The target is a Knr4/Smi1-like domain-containing protein from Bacillus, possibly a single domain of it.

Target sequence: MNLNFEYTFKQIKAEDIEIFERLNGLELPEDYKSFLLRDNGGKSNRRRFTTKDDVVTSSIMMFFPLSEETENNLQNSLNYYIKGNKLPSRLIPIGKDPADNIICMSIHGSDIGSVYHCHTYQIKNEAELEAKFIREIASSFTEFINKLSEK

Starting nanobody, numbered sequentially along the chain: QVQLVESGGGLVQAGGSLRLSCAASERDSNIQAMGWFRQAPGKEREFVAAIILLIGRTDYADSVKGRFTISRDNNKNTISLQMNSLKPEDTAVYYCAASTSYLHFTDESLYSHWGQGTQVTVSS

Predicted complex (target, then binder):
């Protein structure tokens, strides 16, 4: 299911995604890559979700683009949250909610493709104490996109 | 800090050839694209040619396609510009530039590192 966007960023090619994967030593799920090729991030009309455990209801206010047009982009978010050890290393940030919490997708391990809401703090916390703030939204990027509603 | 050093400029007759080289002072894994820009007297600086270092994808200004060839040496972090069939209109200061982004690599605004420039003069 495709999203309609209020704005999106300059189109990219499959080769651009391949370079991103090679530079960062990662592999993105095929459904997510197809999404990026069609609409390179931005703000969709359908953006509301609830986590599978019904604890968090929020919105993806911006899908991070593969782009230098904004500082809120895939590379900068990966650098800050993952390479900066603020979130588990199996995840990649794919967007943000209204409170600047992070929507992430798993790219390693047994849960590849699963999408999470990650409650982030500006102060340091123990990783064990923060584990309760990573909550599953969907088992794949496609499921995530299909769950999004207008509100 | 990356420093870029150009060489190979000079005076040449129309129809002649020159080869420019640009070396980065140190290998920087953050440099993803390099290119050549030029500025003729009284004109805005313009794109000439660029290359994405990782994959070798190139692009050229229409005015130089078929005459100029950009190439890379990944081991030395060096690029070259072979300029053939030179015309008086090619007379300019040629600048080497480097960017930490491969996206839209023909866009001057994304280049953060610049050489001092080398003069190319093509006499009629």

All structures and binding outcomes here are predictions from modelled interfaces, not measurements.

The first variant changes the binder's I to L at position 55 in CDR2 and L to F at position 110 in CDR3. Predicted binding is reduced relative to the starting design, which remains the incumbent, or best design so far. Neither sequence settles into a reliable pose, so contacts cannot explain the difference.

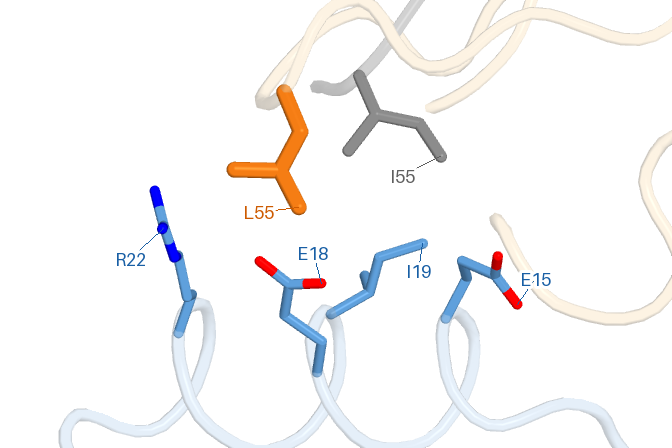
I to L at position 55 is shown near target E15, E18, I19 and R22, with the old side chain gray, the new one orange and target residues blue. The close-ups each come from a single predicted structure, whose polar contacts are dashed; the text follows the consensus of the predictions, so the two can differ.

The next variant combines I to R at position 55, R to L at 57, S to K at 101 and H to Y at 104. Predicted binding is reduced here too. Its placement on the target is equally uncertain, leaving no structural explanation, and the starting design stays.

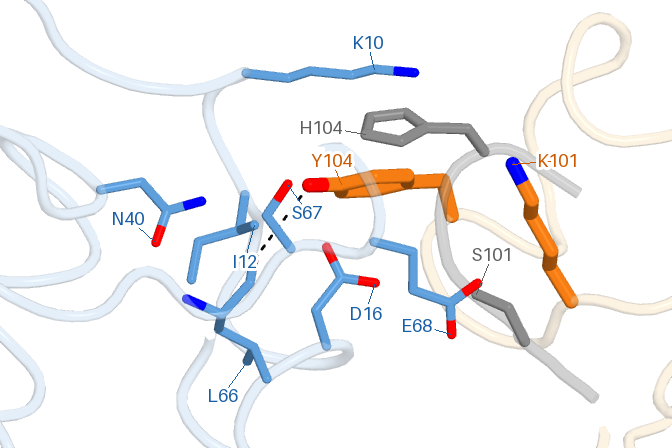
H to Y at 104 and S to K at 101 appear with target K10, D16, L66 and E68.

With R to Y at position 57 in CDR2 and Y to W at 102 in CDR3, predicted binding is greatly improved. A well-defined pose emerges, in which binder Y57 rests on target I19 and binder W102 lies against target D16, I19, F20, L23 and L66. This largely hydrophobic patch, mostly on a helix, plausibly suits the broad indole of W102, while Y57 puts a ring beside I19 in place of a flexible, charged side chain. The edits share the credit, and this variant becomes the incumbent.

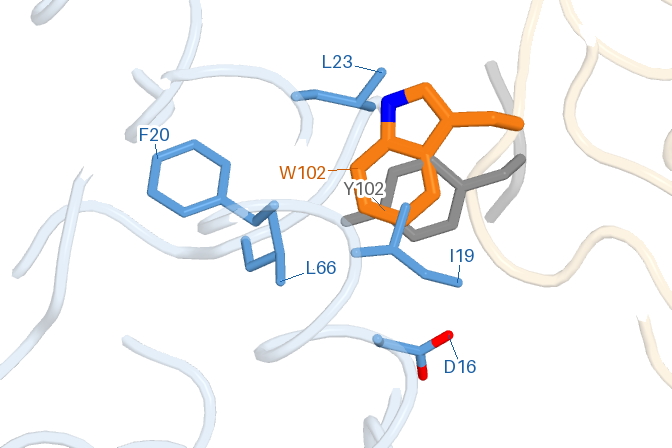
Y to W at 102 is drawn with target D16, I19, F20, L23 and L66.

Changing L to I at position 54, Y to E at 57, W to M at 102 and L to M at 103 sharply reduces predicted binding. The pose is no longer reliable. In the incumbent, binder L54 touches target L23, and binder L103 meets target D16, L66 and S67. Those residues change conservatively, so the likelier cause is the removal of both aromatic rings, with E57 bringing a charge to target I19. The edits are dropped.

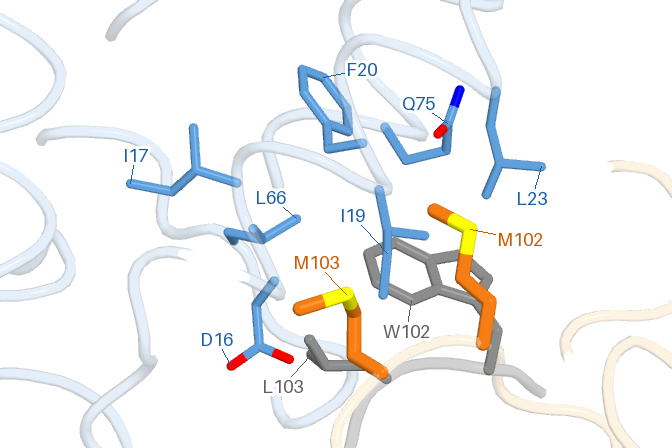
W to M at 102 and L to M at 103 are overlaid on the incumbent's pose near target I19, F20, L23 and L66.

Another variant carries I to K at position 52, Y to E at 57, S to R at 101 and L to Y at 103. Predicted binding is greatly reduced, and the model cannot place the binder with confidence. Binder I52 and Y57 both cover target I19 in the incumbent, and charged replacements probably suit that nonpolar surface poorly. Larger side chains also replace binder S101, which hydrogen-bonds to target E68, and L103. Keeping W102 is not enough, and the incumbent stands.

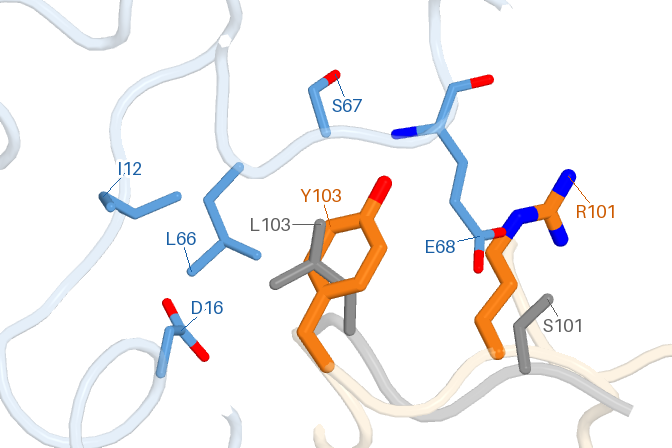
L to Y at 103 and S to R at 101 are overlaid on the incumbent's pose beside target D16, L66, S67 and E68.

The edits I to V at position 52 in CDR2 and D to E at 107 in CDR3 improve predicted binding. Binder V52 still contacts target I19, and binder E107 preserves the salt bridge to target K10. Binder Y57 now also reaches target E18. The smaller valine may let CDR2 settle differently, or the longer glutamate may reach the lysine more easily. Both edits are carried forward.

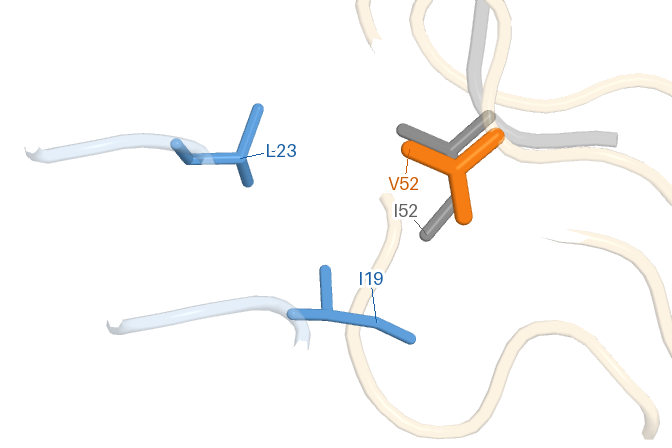
I to V at 52 is shown beside target I19 and L23.

The following variant makes Y to F at position 57, S to R at 101, T to S at 106 and E to R at 107. Its predicted binding is reduced. Binder F57 retains the tyrosine's contacts with target E15, E18 and I19, while S106 gives up a marginal touch on target K13. Binder R101 lies against target E68 without the serine's hydrogen bond, and R107 turns the salt bridge with target K10 into a meeting of like charges. These polar changes are the likeliest cost, and the incumbent is kept.

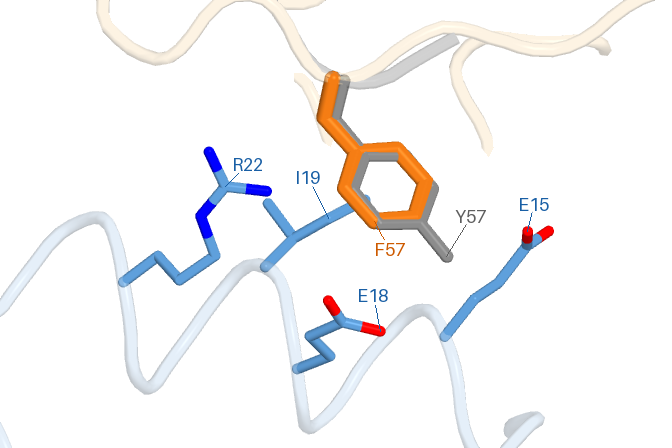
Y to F at 57 appears with target E15, E18, I19 and R22.

Within CDR3, one variant combines S to T at position 101, F to I at 105, S to E at 109 and L to V at 110. Predicted binding is improved. Binder T101 keeps a hydroxyl bonded to target E68, I105 only grazes target I19 where the phenylalanine packed against it, and positions 109 and 110 stay clear of the target.

Elsewhere, binder L103 gains contact with target E68, and binder H104 gains a backbone hydrogen bond with target D16. Binder I55 loses its packing on target I19, as does W102 on D16. A subtle reseating of the loop may explain the gain, though no single edit can be credited. This variant is the new incumbent.

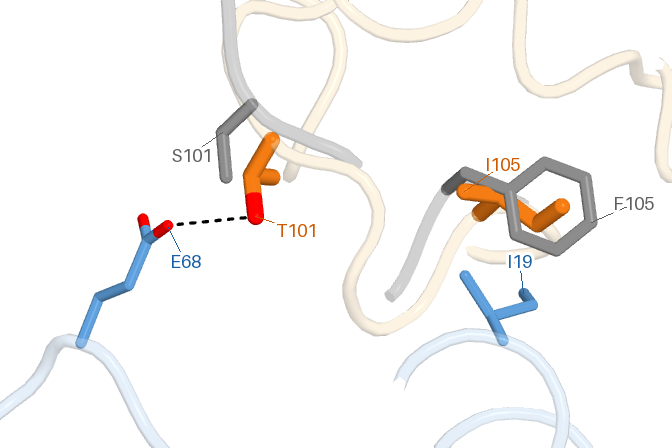
S to T at 101 and F to I at 105 are drawn with target I19 and E68.

Predicted binding for I to F at position 55 with D to K at 59, both in CDR2, is reduced. Binder K59 replaces a like-charge encounter with a salt bridge to target E15, and binder T106 gains a hydrogen bond to target K13. Binder F55 adds target I19 to its packing on R22 and L23, but the backbone hydrogen bond to R22 disappears, and binder L54 leaves target L23. The bulkier ring may displace the loop at a cost that an exposed salt bridge cannot repay. Neither edit is kept.

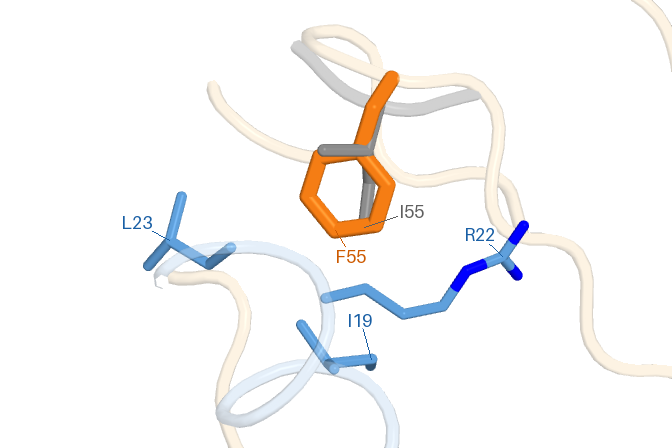
I to F at 55 is shown against target I19, R22 and L23.

Pairing W to E at position 102 with H to Y at 104 greatly reduces predicted binding. No dependable pose remains. The incumbent's W102 covers target I19, F20, L23 and L66, where a carboxylate would be costly to bury. Its H104 sits against target K10 and I12 and has the backbone bond with D16, an arrangement that a larger ring might disturb. The incumbent is retained.

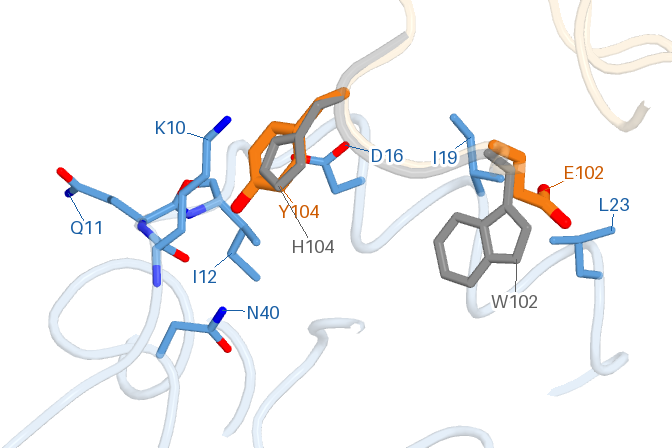
W to E at 102 and H to Y at 104 are overlaid on the incumbent's pose near target K10, I12, D16, I19 and L23.

With N to S at position 30 in CDR1 and L to K at 54 in CDR2, predicted binding is essentially unchanged. Binder position 30 has no stable contact either way. Binder K54 rests on target L23 as the leucine does, presumably through its aliphatic stem. The variant is not adopted.

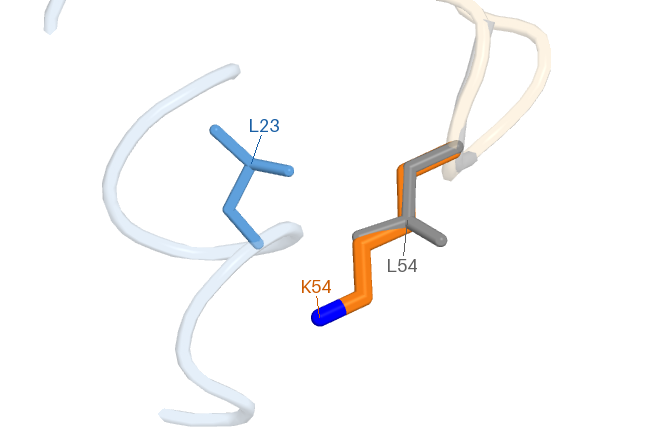
L to K at 54 appears beside target L23.

A further variant makes S to D at position 29, L to A at 54, G to D at 56 and T to L at 100. Predicted binding stays about level. Binder positions 29, 56 and 100 make no lasting target contact before or after. The short A54 only brushes target L23, and binder Y57 loses contact with target R22, which suggests that both contacts are peripheral. The incumbent holds.

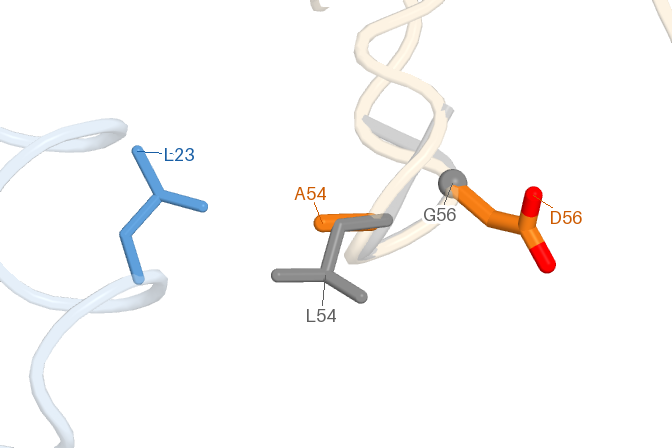
L to A at 54 and G to D at 56 are shown with target L23.

The combination of Y to H at position 57, L to R at 103, T to W at 106 and E to W at 107 leaves predicted binding greatly reduced. The pose becomes uncertain. The edits shrink the binder ring lying on target E18, I19 and R22, put a charge against target L66, add bulk near target K13 and remove the acidic partner of target K10. Any of these could contribute, and none is kept.

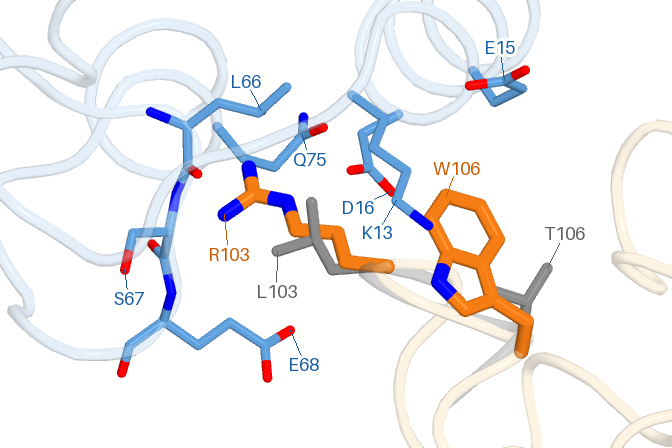
L to R at 103 and T to W at 106 are overlaid on the incumbent's pose near target K13, D16, L66 and E68.

For T to K at position 101 with L to Q at 103, predicted binding is strongly reduced. Binder K101 touches target E68 but loses the hydrogen bond, despite its complementary charge. Binder Q103 bonds to the backbone of target L66, giving up the leucine's packing on D16, L66, S67 and E68. CDR2 contacts also shift: binder V52 leaves target I19 as I55 reaches it, and Y57 loses target E18 and R22. Close fit seems to matter more here than added polarity, and the incumbent remains.

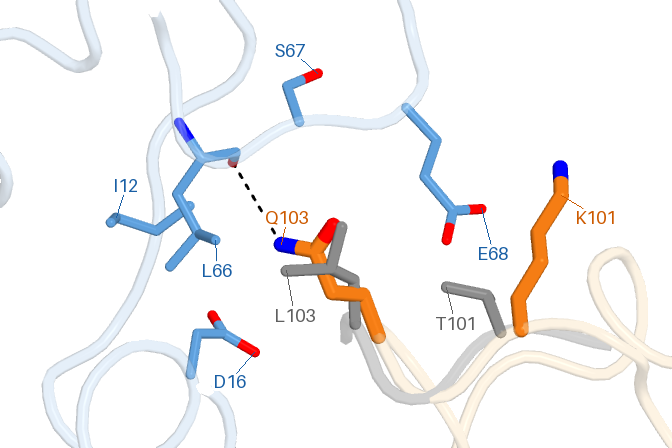
L to Q at 103 and T to K at 101 are drawn with target D16, L66, S67 and E68.

The next variant has I to Y at position 55, Y to W at 57, L to P at 103 and E to F at 107. Predicted binding is greatly reduced, with no trustworthy pose. Larger rings may crowd the target helix around I19 and R22, proline may distort CDR3, and phenylalanine cannot form the salt bridge to target K10. These effects cannot be separated, and the edits are discarded.

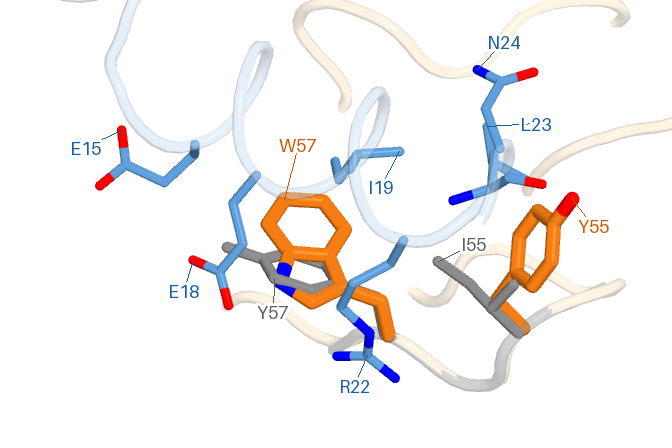
I to Y at 55 and Y to W at 57 are overlaid on the incumbent's pose along target E18, I19, R22 and L23.

Changing L to I at position 54, I to L at 55, Y to V at 57 and I to T at 105 markedly reduces predicted binding. Binder I54 and T105 lose touch with the target, L55 packs on target R22 and L23 without the backbone bond, and V57 reaches only target I19. Binder V52 also loses target I19, L103 loses target E68, and H104 loses its bond with target D16, although W102 regains contact with D16. Thinner coverage of the helix probably loosens both loops. The incumbent is kept.

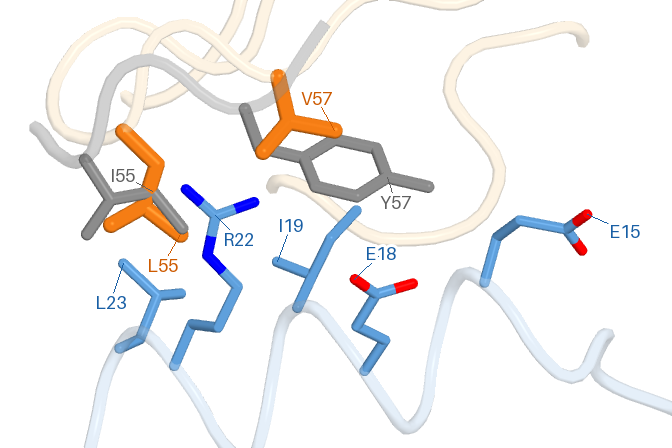
I to L at 55 and Y to V at 57 appear with target E18, I19, R22 and L23.

With L to F at position 103 and T to S at 106, predicted binding is greatly reduced. Binder S106 grazes target K13 much as the threonine does. Binder F103 still meets target L66, S67 and E68 but no longer D16. That modest change does not fully explain the loss, though a flat ring may fit less well than branched leucine. The incumbent stays.

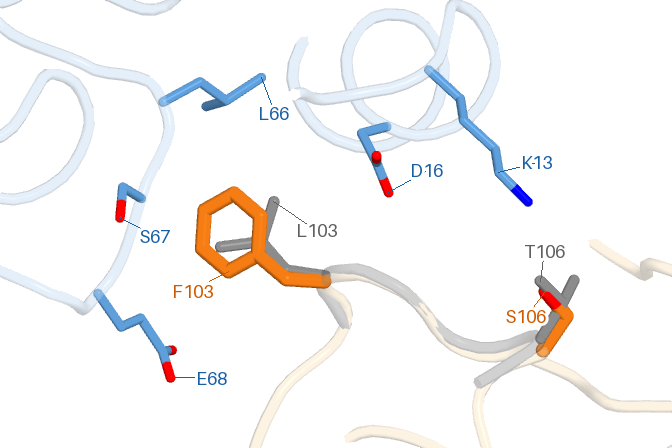
L to F at 103 and T to S at 106 are shown with target K13, D16, L66, S67 and E68.

The best design overall is this incumbent, which differs from the start by V52, Y57, T101, W102, I105, E107, E109 and V110. Its modelled interface is confident, and its predicted binding is greatly improved over the start.

Final sequence: QVQLVESGGGLVQAGGSLRLSCAASERDSNIQAMGWFRQAPGKEREFVAAIVLLIGYTDYADSVKGRFTISRDNNKNTISLQMNSLKPEDTAVYYCAASTTWLHITEEEVYSHWGQGTQVTVSS

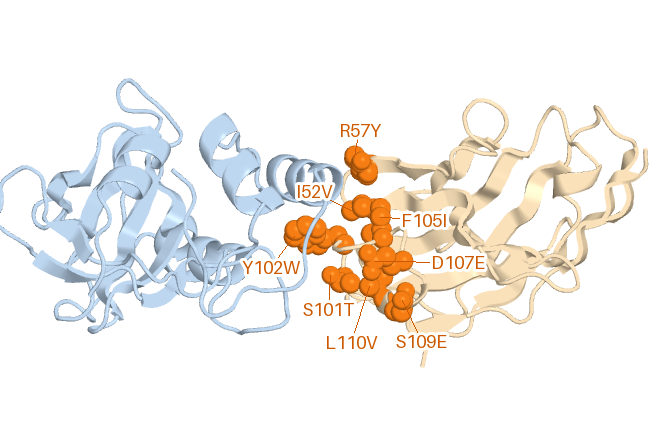
The whole final complex shows the target in pale blue, the binder in pale orange and side chains that differ from the start as orange spheres.

The predictions favor a binder that covers the target's hydrophobic patch at I19, F20, L23 and L66. Binder W102 supplies a broad aromatic surface there, flanked by Y57, compact V52 and I55, which has a backbone bond with target R22. Leucine is preferred at binder position 103, since every variant replacing it has much lower predicted binding. Around this core, the models favor a small hydroxyl residue at 101 for target E68, histidine at 104 near target K10, I12 and D16, and an acid at 107 for target K10. Binder position 54 tolerates lysine or alanine, and the tested CDR1 positions appear permissive.

The predictions disfavor charges at binder positions 52, 57, 102 and 103, aromatic bulk at 55, long basic side chains at 101 and loss of the acid at 107. Because every variant combines edits, these preferences are inferences rather than isolated effects.